# Nanobody edits against a DUF192 domain-containing protein

The target is a DUF192 domain-containing protein from Alphaproteobacteria.

Target sequence: MLSVVGGLLLAVSTPQPLQAQGAPKFPTDSLTIVAAPDERHTFTVEVARTEDQRAWGLMYRRELARDHGMLFVYPRVRRVAMWMKNTFISLDMLFIGPDGRIRRIHRDAEPESRASIRSGKPVKAVLEVRAGTAARLGLEPGDRVRHPVFGGGG

Starting nanobody, numbered sequentially rather than by an antibody scheme: QVQLVESGGGSVQAGGSLRLSCAASGQILLAFAMGWFRQAPGKEREGVAALFVGDGETYYADSVKGRFTVSLDNAKNTVYLQMNSLKPEDTALYYCAARFTQYELNLDPDDYSYWGQGTQVTVSA

Computed backbone of the complex, before any changes:
């Protein structure tokens, strides 16, 4: 269990951010969102593939750049439910099928809400990005997300 | 490291009630769902009830709907199973379980990663 990540153990001055030692490391990668009419937008994403990475997600983050996000990848294609527990920034959630097509978009998820936000349909991944991204890019269900987890390059 | 400790089991006559508790500790705060399962002698473990930790949405096996209620006390990290109108068929060892994966709520024991040691419930005819 370790993520004693990156060197941080440190520092405990009065109870601290021991949360840093609970946070896993997230590999980074790029992906492309293809919006109509064929507009391509490149994002830098952290990838959550393990159970611990997915459970932690973007908890405790205070900012997220407009071209950054987190891609949650599931080992099986099934319906999922997300929440905003301990998540301080508002997010858009893109629920993506194994073919890379967006199946549902949830906009402006409320910070710290524990309500379930459901995919509604089976998905391979969920992409979380800064709230407002879907509106800014004009994203709709059916638009494509390109990344090796969806088969097109991997 | 997640620990789940069940309590509240015992013997009761048919028609009676029991309330099981499952105290959770360790990194259980990252759990997305909690559930109750049971195993009668000679049978496979089966799902009884589950809930999402966040909003309290619940899911029940058909055999217990209307008789059992699962609930969560977030302040105490404790999940309860209120069992009413008990029948001899409810006799089993009852287990509390936790799941971190964000799949939709279900009673498939293979989706649950952490398990308690169980508490015995015996219902006499």

All structures and binding effects here come from computation, not measurement.

## Contacts from CDR1 and CDR2

Problem: Trial 1 makes Leu29Lys in CDR1 of the starting design, the initial template. The leucine's backbone hydrogen-bonds to target Lys85. What does a positive side chain do here?

Solution: Predicted binding stays about the same, and the template is retained. Lys29 makes the same backbone bond, which probably depends little on the side chain.

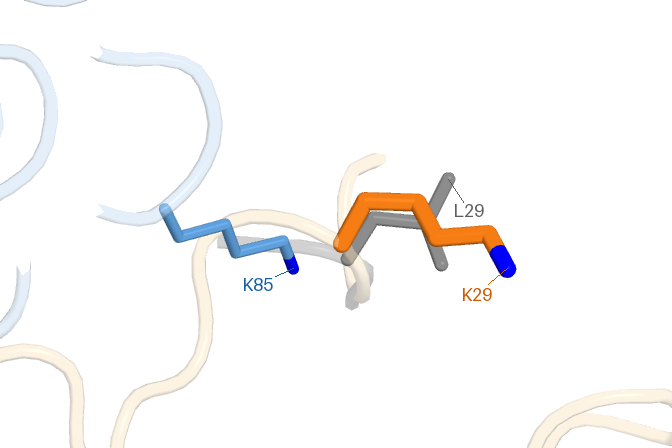
Leu29Lys beside target Lys85, with the old side chain in gray, the new one in orange and target residues in blue. The close-ups each come from a single predicted structure, whose polar contacts are dashed; the text goes by what most predictions agree on, which may be fewer bonds.

Problem: Trial 2 makes Gly54Thr in CDR2, where the glycine only grazes target Trp83 and Arg114. Does adding a side chain matter?

Solution: The edit is predicted to leave binding much as it is and is not kept. Thr54 rests against target Trp83 and hydrogen-bonds to Ser116. Binder Asp55 gains a salt bridge to target Arg118 but loses its bond to the Ser116 backbone, so the changes may cancel.

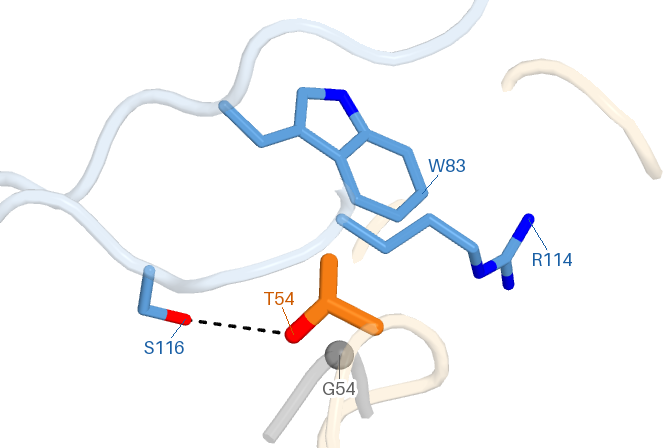
Gly54Thr with target Trp83, Arg114 and Ser116.

## CDR3 and the target's arginine-rich loop

Problem: Trial 3 makes Glu104Asp. The glutamate meets target Arg79 through a backbone hydrogen bond, packing and a salt bridge. How does a shorter acid fare?

Solution: No real change in binding is predicted, so Glu104 stays. The aspartate keeps the backbone bond and packing but moves its salt bridge to target Arg118, which it also touches. Binder Tyr103 loses contact with target Val80. Either acid seems to suit this positive neighborhood.

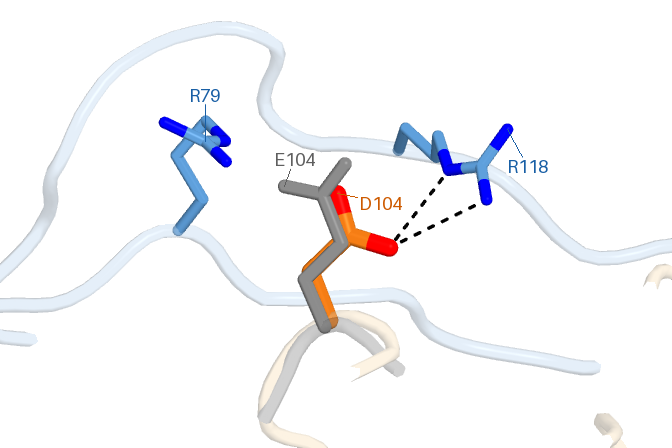
Glu104Asp with target Arg79 and Arg118.

Problem: Trial 4 combines Phe100Leu + Asp111Asn. The phenylalanine lies against target Glu51, and the aspartate forms salt bridges with target Arg76 and Arg78. What follows?

Solution: The pair is predicted to diminish binding and is discarded. Leu100 touches target Glu51 and Ala55 and adds a backbone bond to Glu51, while Asn111 has no lasting contact. Losing the charge pairing is a plausible cause, though this trial cannot separate the edits.

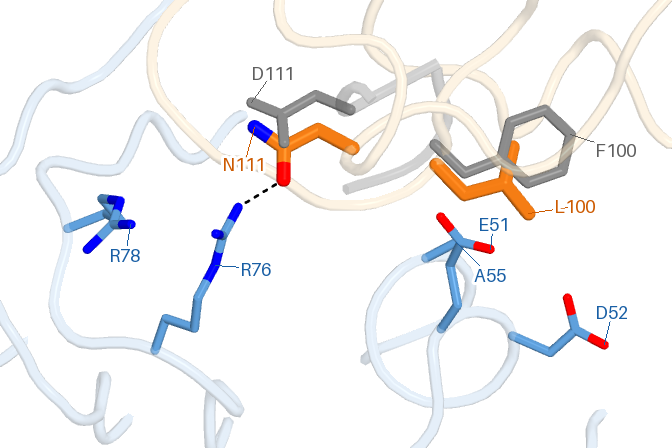
Phe100Leu + Asp111Asn with target Glu51, Asp52, Ala55, Arg76 and Arg78.

Problem: Trial 5 makes Tyr103Ser. The tyrosine nestles against target Tyr74, Arg78 and Val80 and hydrogen-bonds to the Arg76 backbone. How does a small hydroxyl side chain compare?

Solution: Serine is predicted to diminish binding sharply, and Tyr103 stays. The modelled complex has no reliable arrangement from which to read new contacts. The broad ring probably anchors CDR3 by covering a surface that serine cannot span.

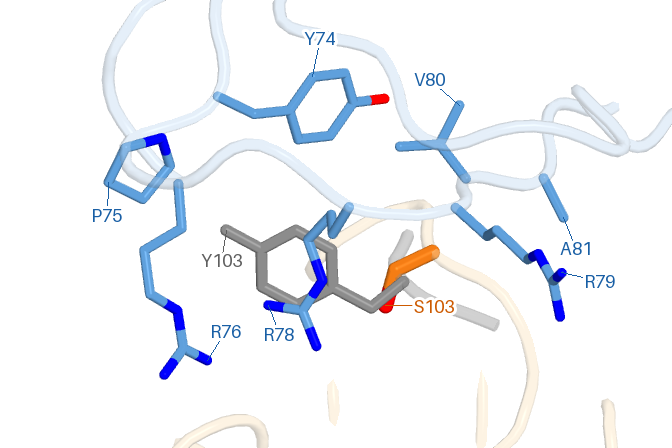
Tyr103Ser with target Tyr74, Pro75, Arg76, Arg78, Arg79, Val80 and Ala81.

Problem: Trial 6 combines Phe32Asn + Gln102Asn. In CDR1, Phe32 contacts target Ala81 and Trp83. In CDR3, Gln102 touches target Arg54, Tyr74 and Met82, hydrogen-bonding to the Tyr74 side chain and the backbones of Arg54 and Ala81. What happens when both shrink?

Solution: Together they are predicted to boost binding, and this design becomes the template. Asn32 retains contact with target Trp83. Asn102 leaves target Arg54 and Met82, keeps its bonds to Tyr74 and Ala81, and adds packing and further backbone-directed bonding at Ala81. Binder Thr101 picks up a bond to target Arg54. The shorter amide may fit the target backbone more neatly, but neither edit can be credited alone.

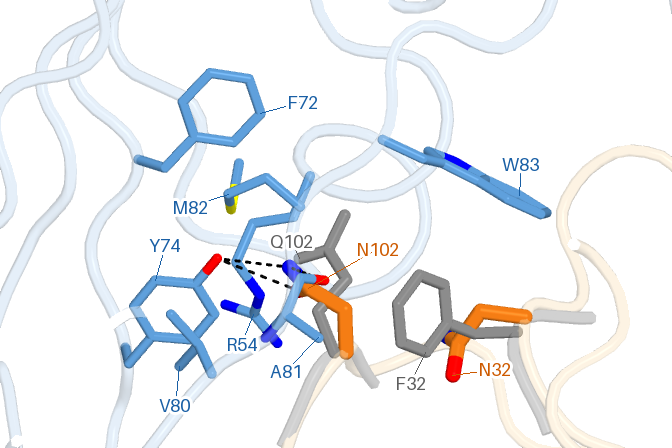
Phe32Asn + Gln102Asn with target Arg54, Phe72, Tyr74, Val80, Ala81, Met82 and Trp83.

## Around the target helix and the sides of CDR3

Problem: Trial 7 makes Leu29Phe. In this template, the leucine touches target Lys85 and bonds to it through the backbone. What does an aromatic ring do?

Solution: A boost in binding is predicted, and Phe29 joins the template. The backbone bond survives, while the ring settles against target Trp56 and Met59. A flat, nonpolar side chain likely covers this greasy patch better than leucine or lysine does.

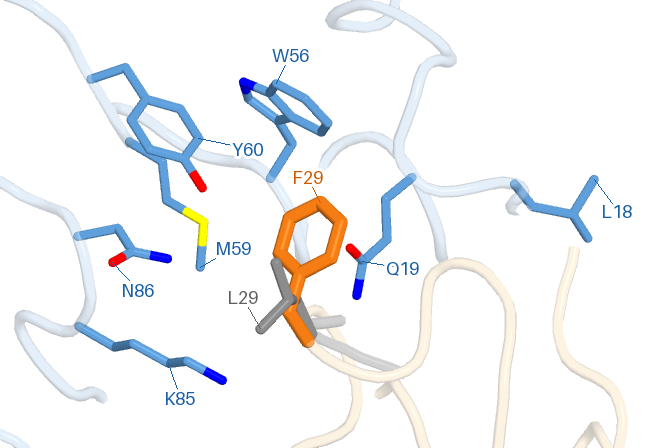
Leu29Phe with target Leu18, Gln19, Trp56, Met59, Tyr60, Lys85 and Asn86.

Problem: Trial 8 makes Asp110Ser, at a CDR3 position with no persistent target contact. Does removing this charge matter?

Solution: Binding is predicted to hold steady, and the template stands. Ser110 is equally detached from the target, which probably explains the indifference.

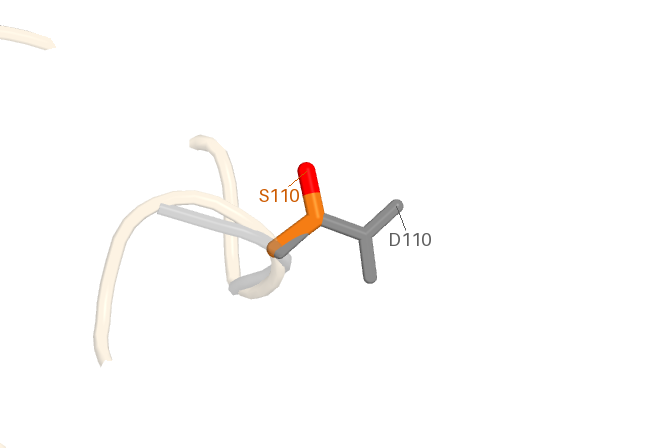
Asp110Ser, with no target residue close enough to be drawn.

Problem: Trial 9 makes Phe100Leu alone. The phenylalanine now lies against target Glu51 and Ala55. How does leucine compare?

Solution: Predicted binding is essentially unchanged, so Phe100 remains. Leucine touches the same residues, although binder Phe52 loses contact with target Ala81. Nonpolar bulk seems sufficient here. This points toward Asp111Asn as the liability in trial 4, with the caution that the templates differ.

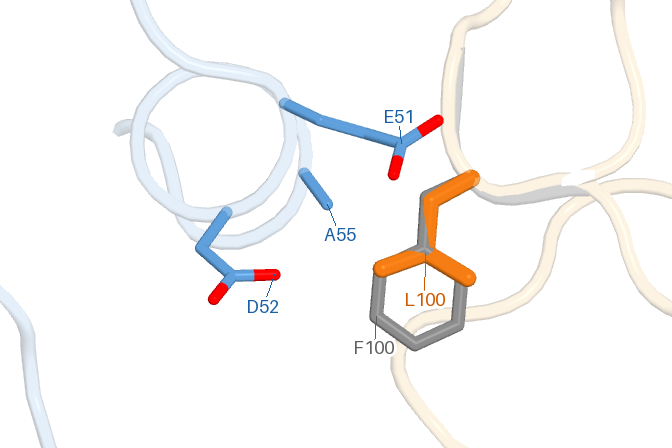
Phe100Leu with target Glu51, Asp52 and Ala55.

Problem: Trial 10 makes Arg99Thr in CDR3. The arginine has no regular partner on the target. What is the effect?

Solution: Threonine is predicted to diminish binding and is dropped. Yet it hydrogen-bonds to target Glu51, as do the backbones of binder Phe100 and Thr101, while binder Asn32 loses contact with target Trp83. These contacts do not readily explain the result. Arg99 may support the loop's shape or supply useful charge near the acidic helix.

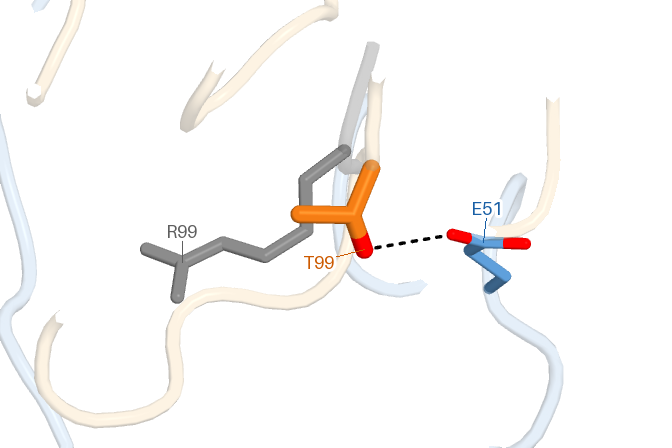
Arg99Thr with target Glu51.

Problem: Trial 11 makes Glu104Asn. The glutamate now touches target Arg79 and bonds to it backbone to backbone, without a salt bridge. How does a neutral amide fare?

Solution: The prediction is diminished binding, so Glu104 stays. Asn104 keeps the same contacts, though binder Phe52 slips off target Ala81. Since the similarly sized aspartate is tolerated in trial 3, negative charge probably matters near these target arginines even without a fixed pairing.

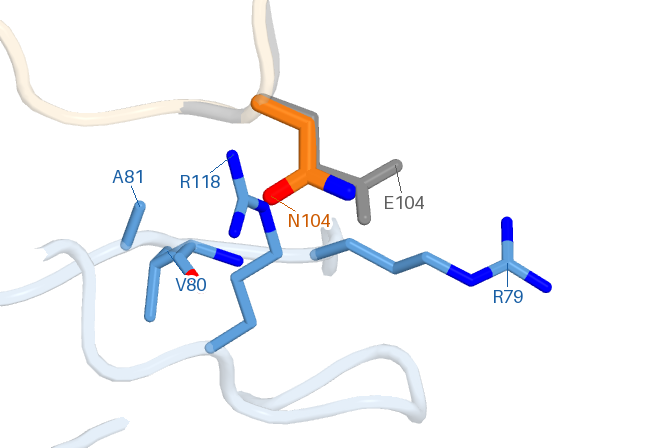
Glu104Asn with target Arg79, Val80, Ala81 and Arg118.

Problem: Trial 12 combines Phe100Arg + Tyr103Phe. Phe100 touches target Glu51 and Ala55, and Tyr103 touches target Tyr74, Arg78 and Val80. What comes of adding a charge and removing a hydroxyl?

Solution: This combination is predicted to diminish binding and is set aside. Arg100 trades its position's packing for a salt bridge to target Asp52, and Phe103 keeps the ring contacts. Binder Thr101 loses its bonds to target Glu51 and Arg54. A poorer fit against the helix is possible, but so is a cost from the missing hydroxyl.

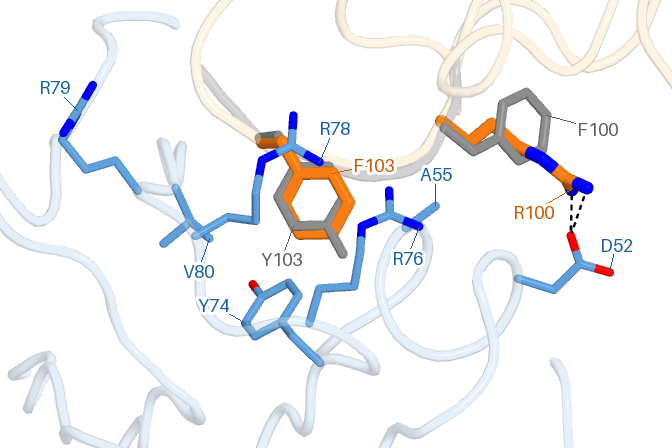
Phe100Arg + Tyr103Phe with target Asp52, Ala55, Tyr74, Arg76, Arg78, Arg79 and Val80.

Problem: Trial 13 makes Thr101Glu. The threonine hydrogen-bonds to target Glu51 and Arg54 and touches Tyr74. What does an acid do between opposite charges?

Solution: Binding is predicted to change little, and Thr101 stays. Glu101 forms a salt bridge with target Arg54 but presses against the like-charged Glu51. Binder Val53 and Tyr103 lose contact with target Trp83 and Val80, respectively, and binder Asn102 loses some bonding to target Ala81. These costs may offset the attraction.

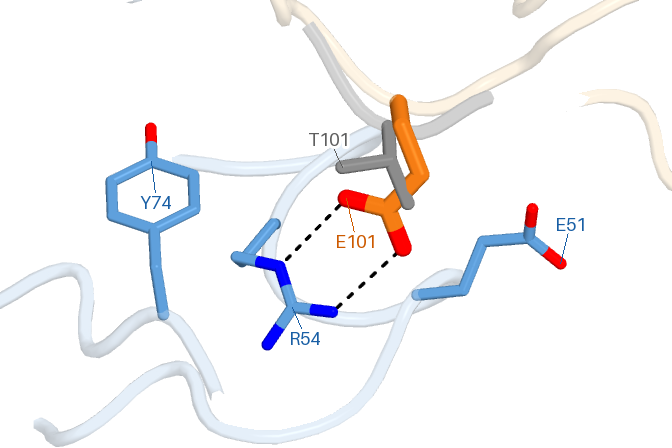
Thr101Glu with target Glu51, Arg54 and Tyr74.

## Near target Trp83, Ser116 and Glu51

Problem: Trial 14 makes Ala31Ile in CDR1, where the alanine only brushes target Trp83. Does extra bulk make a difference?

Solution: Isoleucine is predicted to boost binding and enters the template, although it too scarcely reaches the target. Binder Asp55 regains its bond to the target Ser116 backbone. Meanwhile, binder Asn32 loses its packing against target Trp83, and binder Thr101 loses hydrogen bonds to target Glu51 and Arg54. The contacts offer no clear explanation; the branched side chain may steady CDR1.

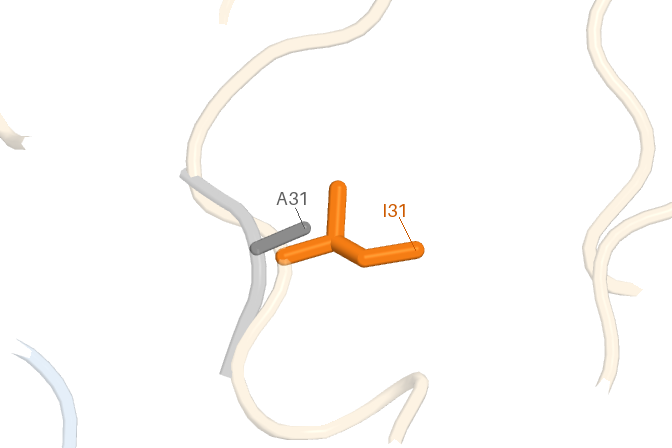
Ala31Ile, with no target residue close enough to be drawn.

Problem: Trial 15 combines Ile31Val + Ser113Lys. Ile31 is at the fringe of target Trp83, and Ser113 in CDR3 hydrogen-bonds to target Glu51. How does the pair fare?

Solution: Predicted binding is about level, and neither edit is kept. Val31 remains marginal to the interface, while Lys113 forms a salt bridge with target Glu51. Valine may substitute for isoleucine and the bridge for the hydrogen bond, or opposing effects may cancel.

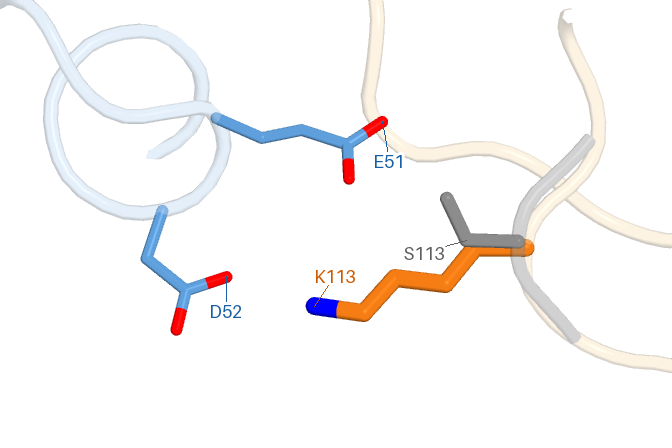
Ser113Lys with target Glu51 and Asp52.

Problem: Trial 16 makes Asp55Ser in CDR2. The aspartate hydrogen-bonds to the side chain and backbone of target Ser116. What does serine change?

Solution: The edit is predicted to be roughly neutral for binding, and Asp55 remains. Ser55 only skims target Arg114 and Ser116. The lost bonds probably contribute little, perhaps because water can replace them.

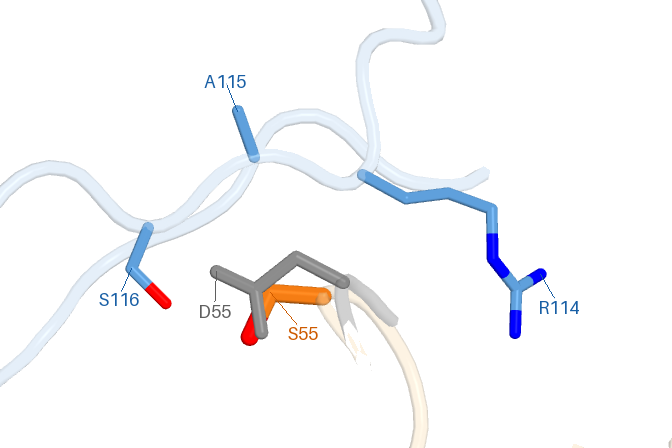
Asp55Ser with target Arg114, Ala115 and Ser116.

Problem: Trial 17 makes Asn32Glu. The asparagine now makes only glancing contact with target Trp83. What does a longer, charged side chain do?

Solution: Glutamate is predicted to diminish binding and is not adopted. It both touches and hydrogen-bonds to target Trp83. Binder Asp55 exchanges its bond to the target Ser116 backbone for a salt bridge to Arg118, and binder Phe100 and Tyr103 gain contact with target Asp52 and Val80, respectively. The added contacts do not account for the decline; partly burying a charge may be the cost.

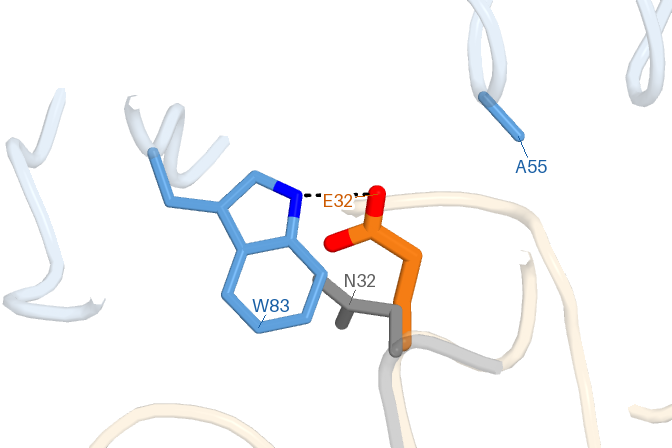
Asn32Glu with target Ala55 and Trp83.

## What the target wants from a binder

The best design comes from trial 14 and carries Leu29Phe + Ala31Ile + Phe32Asn + Gln102Asn. Together these are predicted to boost binding greatly over the start, with a confidently modelled interface.

Final sequence: QVQLVESGGGSVQAGGSLRLSCAASGQIFLINAMGWFRQAPGKEREGVAALFVGDGETYYADSVKGRFTVSLDNAKNTVYLQMNSLKPEDTALYYCAARFTNYELNLDPDDYSYWGQGTQVTVSA

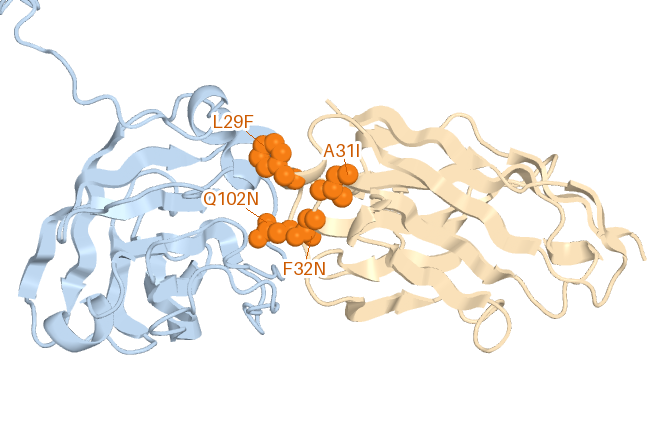
The final complex, with the target in pale blue, the binder in pale orange and side chains that differ from the start as orange spheres.

In CDR3, the predictions favor a large aromatic at 103 against target Tyr74 and Arg78, with Asn102 bonding to target Tyr74 and the Ala81 backbone. They favor an acid at 104 near target Arg79, and probably at 111 facing target Arg78. Position 100 accepts phenylalanine or leucine against the target helix, and arginine is preferred to threonine at 99.

In CDR1, they favor an aromatic at 29 over target Trp56 and Met59, isoleucine or possibly valine at 31, and asparagine at 32, whose benefit is seen only alongside Asn102. The CDR2 positions tested, 54 and 55, appear more forgiving.

The predictions argue against a small residue at 103, neutralizing the acids that face the target's arginines, and glutamate at 32. An added hydrogen bond or salt bridge is not, by itself, enough to boost predicted binding.